The target was a MafI family immunity protein from Pseudomonadota: MDIKTKISRFGEGLKGRLEPSIIDYDLEYIGNNEIVLAFEMLCDHIANYNVKLRQDEYNQIICIVNELKLDLNERYQYINPERNP

Starting nanobody, numbered sequentially along the chain: EVQLVESGGRLVRTGGSLRLSCAASGFTFSDAHMGWFRQAPGKEREVVAAIDRNPKFSTHASFVKGRFTISRDNAKNTVYLQMNSLKPEDTAVYYCAAFEFPARAGGPSRRYWGQGTQVTVSS

In silico complex, binder last:
């Protein structure tokens, strides 16, 4: 499964816990080939809107971070369910 | 009435720096997600950077990484774009954009655009 599909499916799975129009706005930029921007905005909205992730969902985020070769910085600590129960 | 008014665009030499500003009015700025976009002649408008209503959450397009920084001042209803290490390829009209999401589930989201400010980078 390619990285664009992984990010899109992850975002779609949050509809119900995060306003769908926010998710749609974030995922729009995958179509503009700004995959990192889309993913970072999605993660920032998870943090800012206090979305509670399951551990398996957080593990998916970490896998995507690694696949995109991003720095595992404080952005991702804000959404870690073990650190923000 | 919503207004987004960009300023700061001008002619600069390659390697130079600029700071763009966008003054916003007519909506609840502190609830809006803000962005900078640009459009060069003959090209589609493209995202440059985006910033959450919480200013600590921002992201930038890959082609400006490390060179441009978006920021916002919610007390002044202003969003900024600091542009460093400018290249001729950065020549474009730069647009400020605001994105309001619905206050209630199922409501409309709204996008607002400024009129743009011209940035020209000479060799």
């Amino acid at each position: 499964m390619d990285i664009k599909t992984k990010i899109s499916r992850f975002g779609e799975g949050l509809k119900g816990r995060l306003e769908p129009s926010i998710i749609d706005y974030d995922l729009e930029y995958i179509g503009n080939n700004e995959i990192v921007l889309a993913f970072e905005m999605l993660c920032d909205h998870i943090a800012n809107y206090n979305v509670k992730l399951r551990q398996d969902e957080y593990n998916q985020i970490i896998c995507i971070v690694n696949e995109l070769k991003l720095d595992l910085n404080e952005r991702y600590q804000y959404i870690n369910p073990e650190r923000n129960p | 009435e919503v207004q987004l008014v960009e300023s700061g665009g001008r002619l600069v030499r390659t390697g130079g720096s600029l700071r763009l500003s966008c003054a916003a009015s007519g909506f609840t700025f502190s609830d809006a997600h803000m962005g900078w976009f640009r459009q060069a002649p003959g090209k589609e408008r493209e995202v440059v950077a985006a910033i959450d209503r919480n200013p600590k959450f921002s992201t930038h397009a890959s082609f400006v990484k490390g060179r441009f920084t978006i920021s916002r001042d919610n007390a002044k209803n202003t969003v900024y774009l600091q542009m460093n290490s400018l290249k001729p390829e950065d020549t474009a009209v730069y647009y400020c954009a605001a994105f309001e999401f619905p206050a209630r589930a199922g409501g409309p989201s709204r996008r607002y655009w400024g009129q743009g400010t011209q940035v020209t980078v000479s060799s």

All structures and binding effects described here were computed, and none was measured experimentally.

The first candidate mutated the binder with Phe57Trp and Ser58Arg in CDR2 and Phe99Leu in CDR3. Phe57 had rested against target Asp44, Ala47, Asn48 and Tyr78, Ser58's backbone had hydrogen-bonded to target Arg75, and Phe99 had touched target Tyr25. Predicted binding was far weaker than for the starting design. No reliable complex emerged to show why.

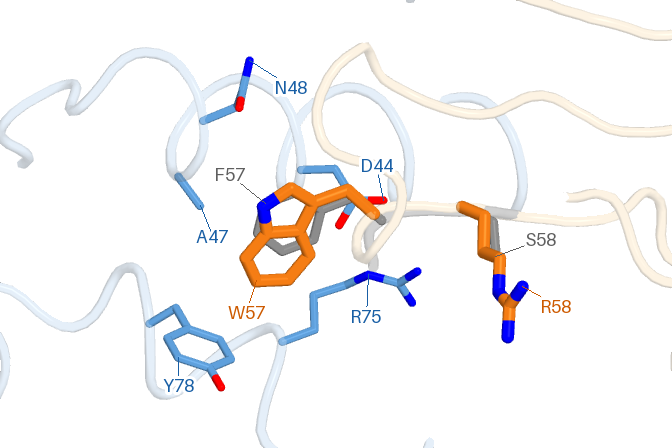
Phe57Trp and Ser58Arg near target Asp44, Arg75 and Tyr78, with old side chains gray, new ones orange and target residues blue. Throughout, dashed lines are the polar contacts of just the one model drawn; the description keeps to bonds found in a majority of the models.

Next came His33Tyr in CDR1, Ser58Thr and Ser109Gly in CDR3. His33 had hydrogen-bonded to target His45, and Ser109 had grazed target Ser21. Computed binding went down. Thr58 kept the backbone bond, but the binder shifted, with Tyr33 touching target Met41 and bonding to target Asp44. Binder Asp52 also lost its bond to His45, so disengaging that histidine may have been the cost.

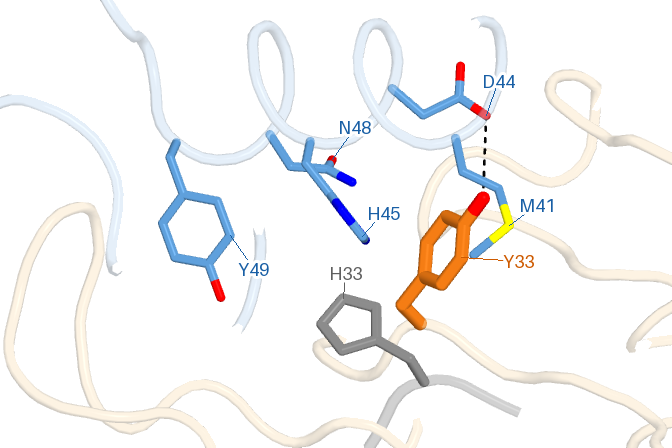
His33Tyr beside target Met41, Asp44 and His45.

Another candidate combined Lys56Arg in CDR2, where lysine had leaned on target Tyr78, with Phe99Ile and Ser109Ile. It was predicted to boost binding and became the incumbent. Arg56 added a hydrogen bond to target Asn48, Ile99 stayed on target Tyr25, and Ile109 packed against target Ser21 and Tyr25. Arginine's extra hydrogen-bond donors and isoleucine's nonpolar bulk at 109 could both have helped.

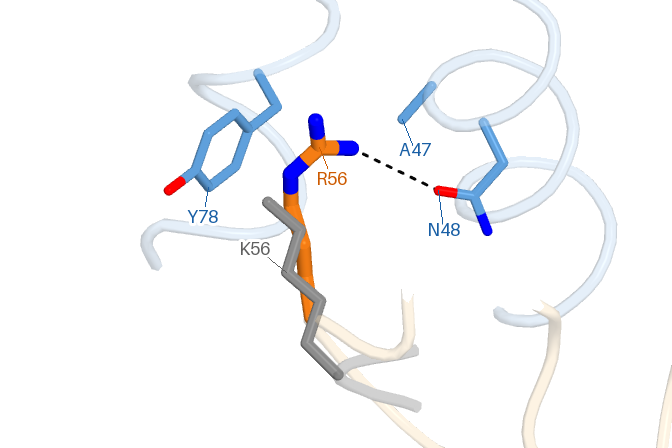
Lys56Arg with target Ala47, Asn48 and Tyr78.

Arg56Tyr was then joined by Phe101Ala and Arg104Phe in CDR3. Phe101 had nestled against target Ile22, Tyr25 and His45, while Arg104 had brushed target Glu19. Computed binding went down sharply. Neither new aromatic ring held a contact, and Ala101 scarcely reached the target, suggesting that nothing replaced the lost packing or Arg56's hydrogen bond.

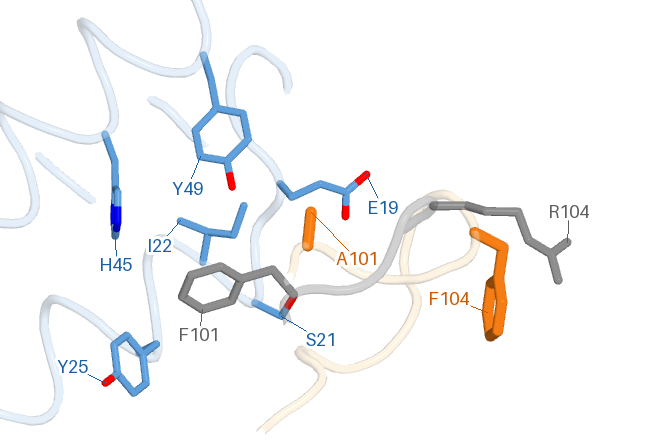
Phe101Ala and Arg104Phe near target Glu19, Ile22, Tyr25 and His45.

His33Tyr returned with Phe57Arg and Pro102Thr. In the incumbent, His33 contacted target Tyr25 and His45, Phe57 met target Glu74, Arg75 and Tyr78, and Pro102 touched target Glu19 and Ser21. Predicted binding was much weaker, and the binder could not be placed with confidence. A positive charge near Arg75 was one possible cause.

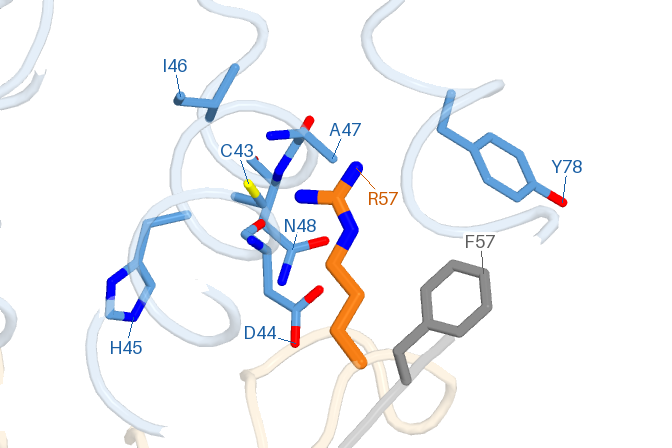
Phe57Arg laid onto the incumbent's pose, near target Asp44, Asn48 and Tyr78.

The next candidate carried Arg53Ala and Thr59Ser in CDR2, plus Phe101Leu. Arg53 had contacted target Asn48 and Tyr49, and Thr59 had sat against target Leu37, Glu40 and Met41. These mutations were predicted to diminish binding greatly. Ala53 lost contact, Ser59 kept a hydrogen bond to Glu40 but left Met41, and Leu101 missed target Tyr25. The smaller side chains probably covered too little surface.

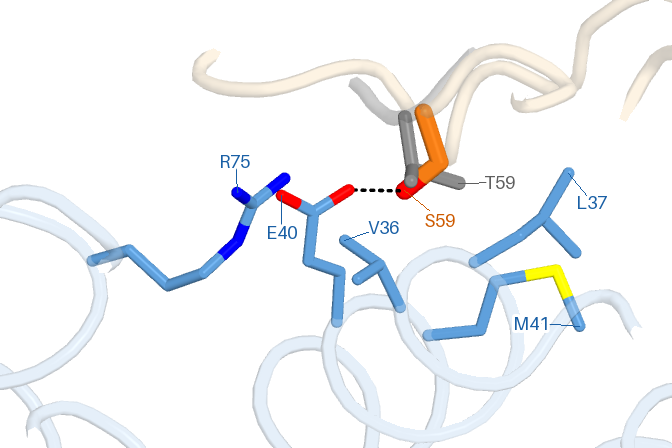
Thr59Ser beside target Leu37, Glu40 and Met41.

Asp52Leu, paired with Arg104Ala, replaced a CDR2 aspartate that had hydrogen-bonded to target His45 and Asn48. Computed binding fell a long way. Leu52 packed against both residues and target Asp44, while Ala104 remained peripheral. Nonpolar contact seemed a poor substitute for hydrogen bonds in this polar patch.

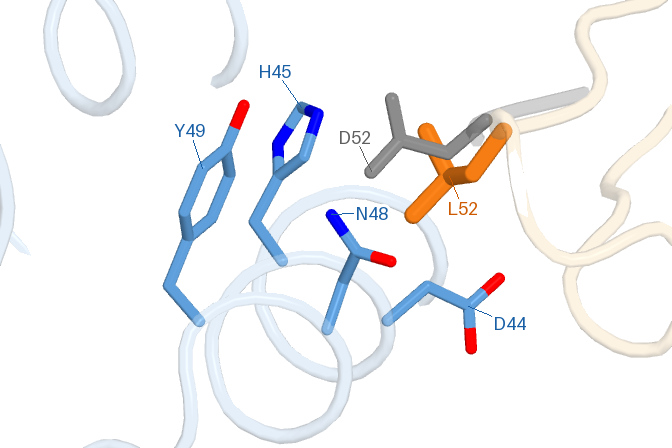
Asp52Leu among target Asp44, His45 and Asn48.

Phe101Met, Arg104Lys and Gly106Arg followed, all in CDR3, where Gly106 had skimmed target Glu19. Predicted binding was weaker. Met101 traded target Tyr25 for Tyr49, Lys104 grazed Tyr49, and Arg106 bonded to the backbone of target Gly16. That bond apparently could not offset losing the aromatic ring and binder Asp52's hold on target His45.

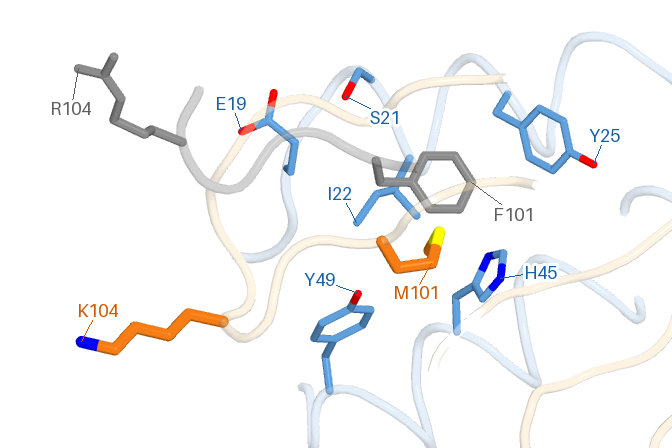
Phe101Met and Arg104Lys near target Ile22, Tyr25, His45 and Tyr49.

Within CDR2, Asp52Ala, Asn54Ser and Thr59Tyr replaced two hydrogen-bonding residues and an asparagine that had lightly touched target Asn48. Computed binding went down steeply. Tyr59 reached target Asp44 but gave up the bond to target Glu40, Ala52 and Ser54 held no contacts, and binder His33 lost its bond to target His45. The broken polar network likely outweighed the added reach.

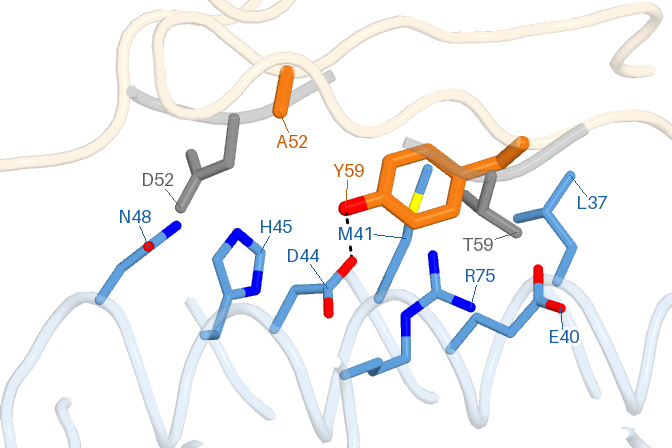
Thr59Tyr and Asp52Ala with target Glu40, Asp44, His45 and Asn48.

His33Tyr was next paired with Ala103Lys. His33 had touched target Tyr25 and bonded to target His45, whereas Ala103 had no lasting contact. Predicted binding was stronger, making this the incumbent. Tyr33 packed against His45 and hydrogen-bonded to both it and target Asn48, although binder Asp52 let go of His45. Since Lys103 stayed clear of the target, tyrosine's longer reach was the likelier explanation. Its earlier poor results had come with different companion mutations.

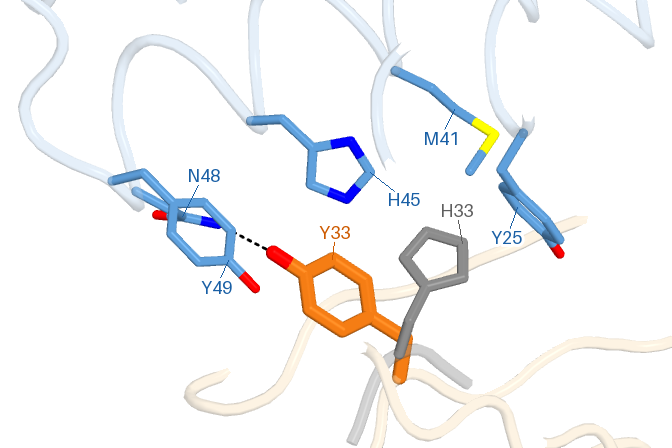
His33Tyr near target Tyr25, His45 and Asn48.

Phe101Thr, Pro102Lys and Ala105Tyr then changed the ring lying on target Ile22, Tyr25 and His45, and two residues brushing target Glu19. The set was predicted to diminish binding severely. Thr101 touched only target Tyr49, Lys102 hardly reached it, and Tyr105 found no partner. CDR3 had probably lost its hydrophobic anchor.

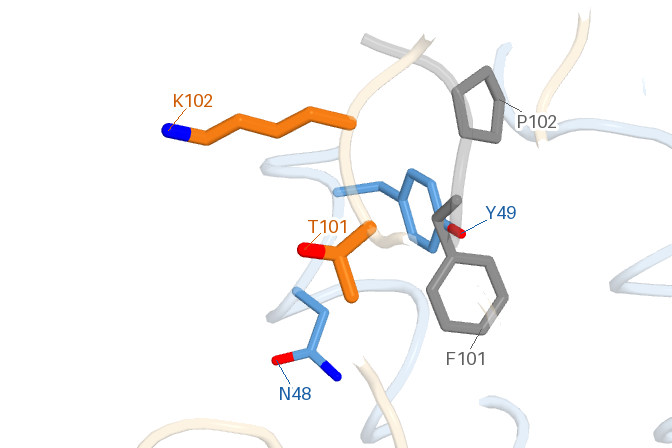
Phe101Thr and Pro102Lys by target Asn48 and Tyr49, with the old binder laid onto the new pose.

Tyr33Phe, Phe57Ile and Phe101Met altered three interface aromatics, including the ring spanning target Asp44, Ala47, Asn48, Arg75 and Tyr78 from position 57. Predicted binding was far weaker. There was no dependable structure to interpret, though removing Tyr33's hydroxyl and two rings plausibly cost both hydrogen bonds and packing.

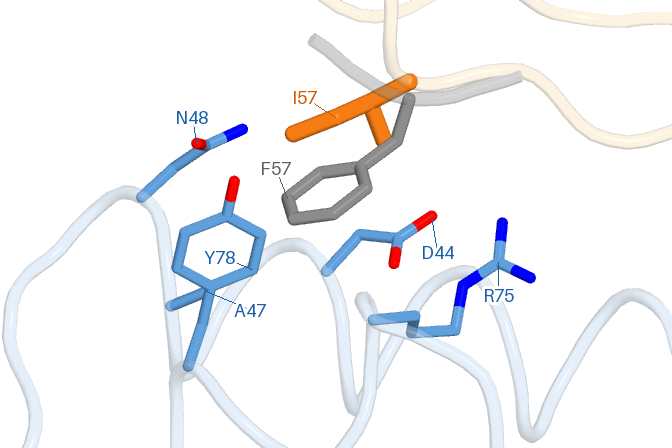
Phe57Ile overlaid on the incumbent's pose, near target Asp44, Ala47 and Tyr78.

Arg53Ile, Phe57Leu and Phe101Ile replaced the same two phenylalanines and an arginine that now only grazed target Tyr49. Computed binding dropped heavily, and no trustworthy pose was found. Branched aliphatic side chains may have fitted poorly where flat rings had lain.

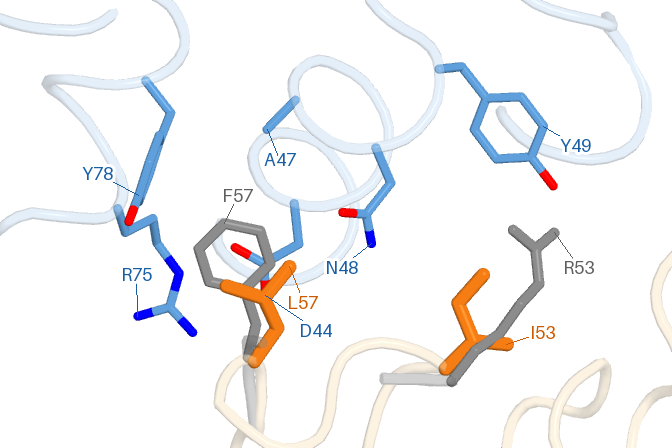
Phe57Leu and Arg53Ile overlaid on the incumbent's pose, near target Asn48, Tyr49 and Tyr78.

Arg53His, Arg56Lys and Phe57Trp revisited the CDR2 residues facing target Asn48, Tyr49 and Tyr78. Predicted binding was essentially unchanged, so the incumbent stayed. Lys56 lacked arginine's bond to Asn48, but His53 packed there and binder Asn54 supplied a new bond. Trp57 kept most of phenylalanine's contacts and added target Glu74. Gains and losses seemed to cancel.

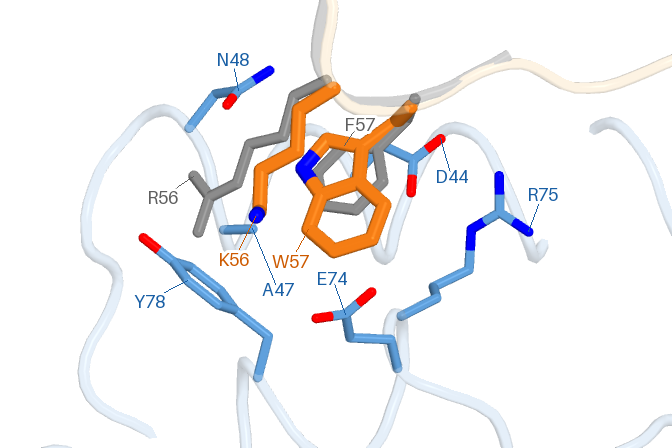
Phe57Trp and Arg56Lys with target Asn48, Glu74 and Tyr78.

Asp52Asn, Ile99Phe and Ile109Gly changed residues that had contacted target Asn48, Tyr25 and Ser21, respectively. Together they were predicted to diminish binding greatly. With no convincing complex, contacts could not explain the result.

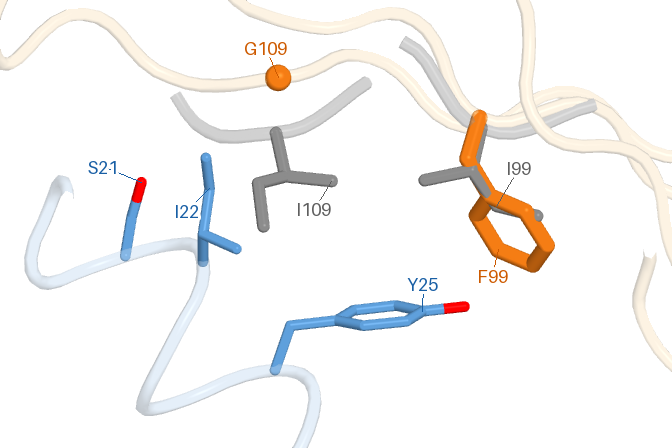
Ile109Gly and Ile99Phe laid onto the incumbent's pose, beside target Ser21, Ile22 and Tyr25.

Arg53Trp came with Pro55Gly and Arg104Lys. Arg53 had only brushed target Tyr49, and the other two had no persistent contacts. Computed binding went up, and this candidate became the incumbent. Trp53 packed against target Asn48 and Tyr49, and binder Tyr33 gained contact with target Met41. Gly55 and Lys104 stayed off the target, pointing to the broad indole ring, although glycine might also have let the loop adjust.

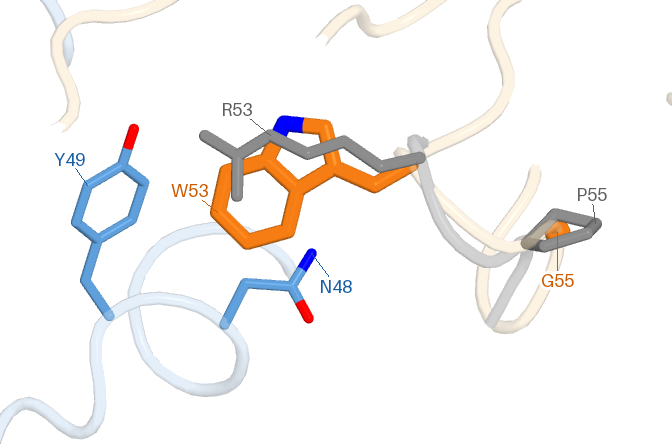
Arg53Trp and Pro55Gly near target Asn48 and Tyr49.

That candidate was the best overall, with far stronger predicted binding than the start. It carried His33Tyr, Arg53Trp, Pro55Gly, Lys56Arg, Phe99Ile, Ala103Lys, Arg104Lys and Ser109Ile.

Final sequence: EVQLVESGGRLVRTGGSLRLSCAASGFTFSDAYMGWFRQAPGKEREVVAAIDWNGRFSTHASFVKGRFTISRDNAKNTVYLQMNSLKPEDTAVYYCAAIEFPKKAGGPIRRYWGQGTQVTVSS

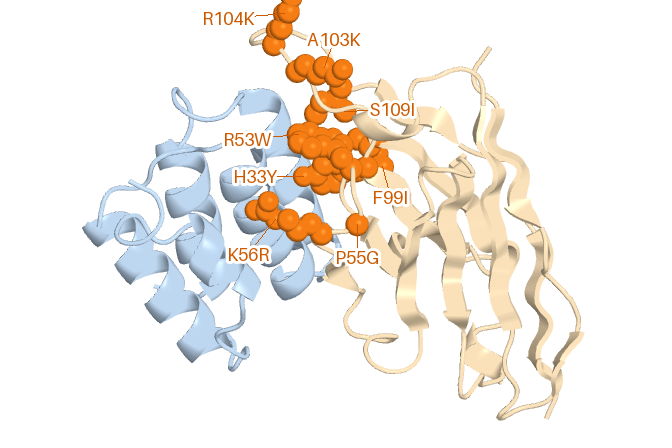
The final complex, with the target pale blue, the binder pale orange and mutated side chains as orange spheres.

The predictions favored a binder that hydrogen-bonded to target His45 and Asn48, through Tyr33 and Asp52, and surrounded those bonds with aromatic rings. These were tryptophan at 53 against target Tyr49, phenylalanine or perhaps tryptophan at 57 against target Asp44, Ala47 and Tyr78, and phenylalanine at 101 against target Ile22, Tyr25 and His45. Support came from Arg56 on target Tyr78, Thr59 bonding to target Glu40, and isoleucines at 99 and 109 around target Tyr25.

The predictions disfavored nonaromatic residues at binder positions 57 and 101, replacement of Asp52 or Thr59, and glycine at 109. Because mutations always came in groups, each of these preferences remained an inference.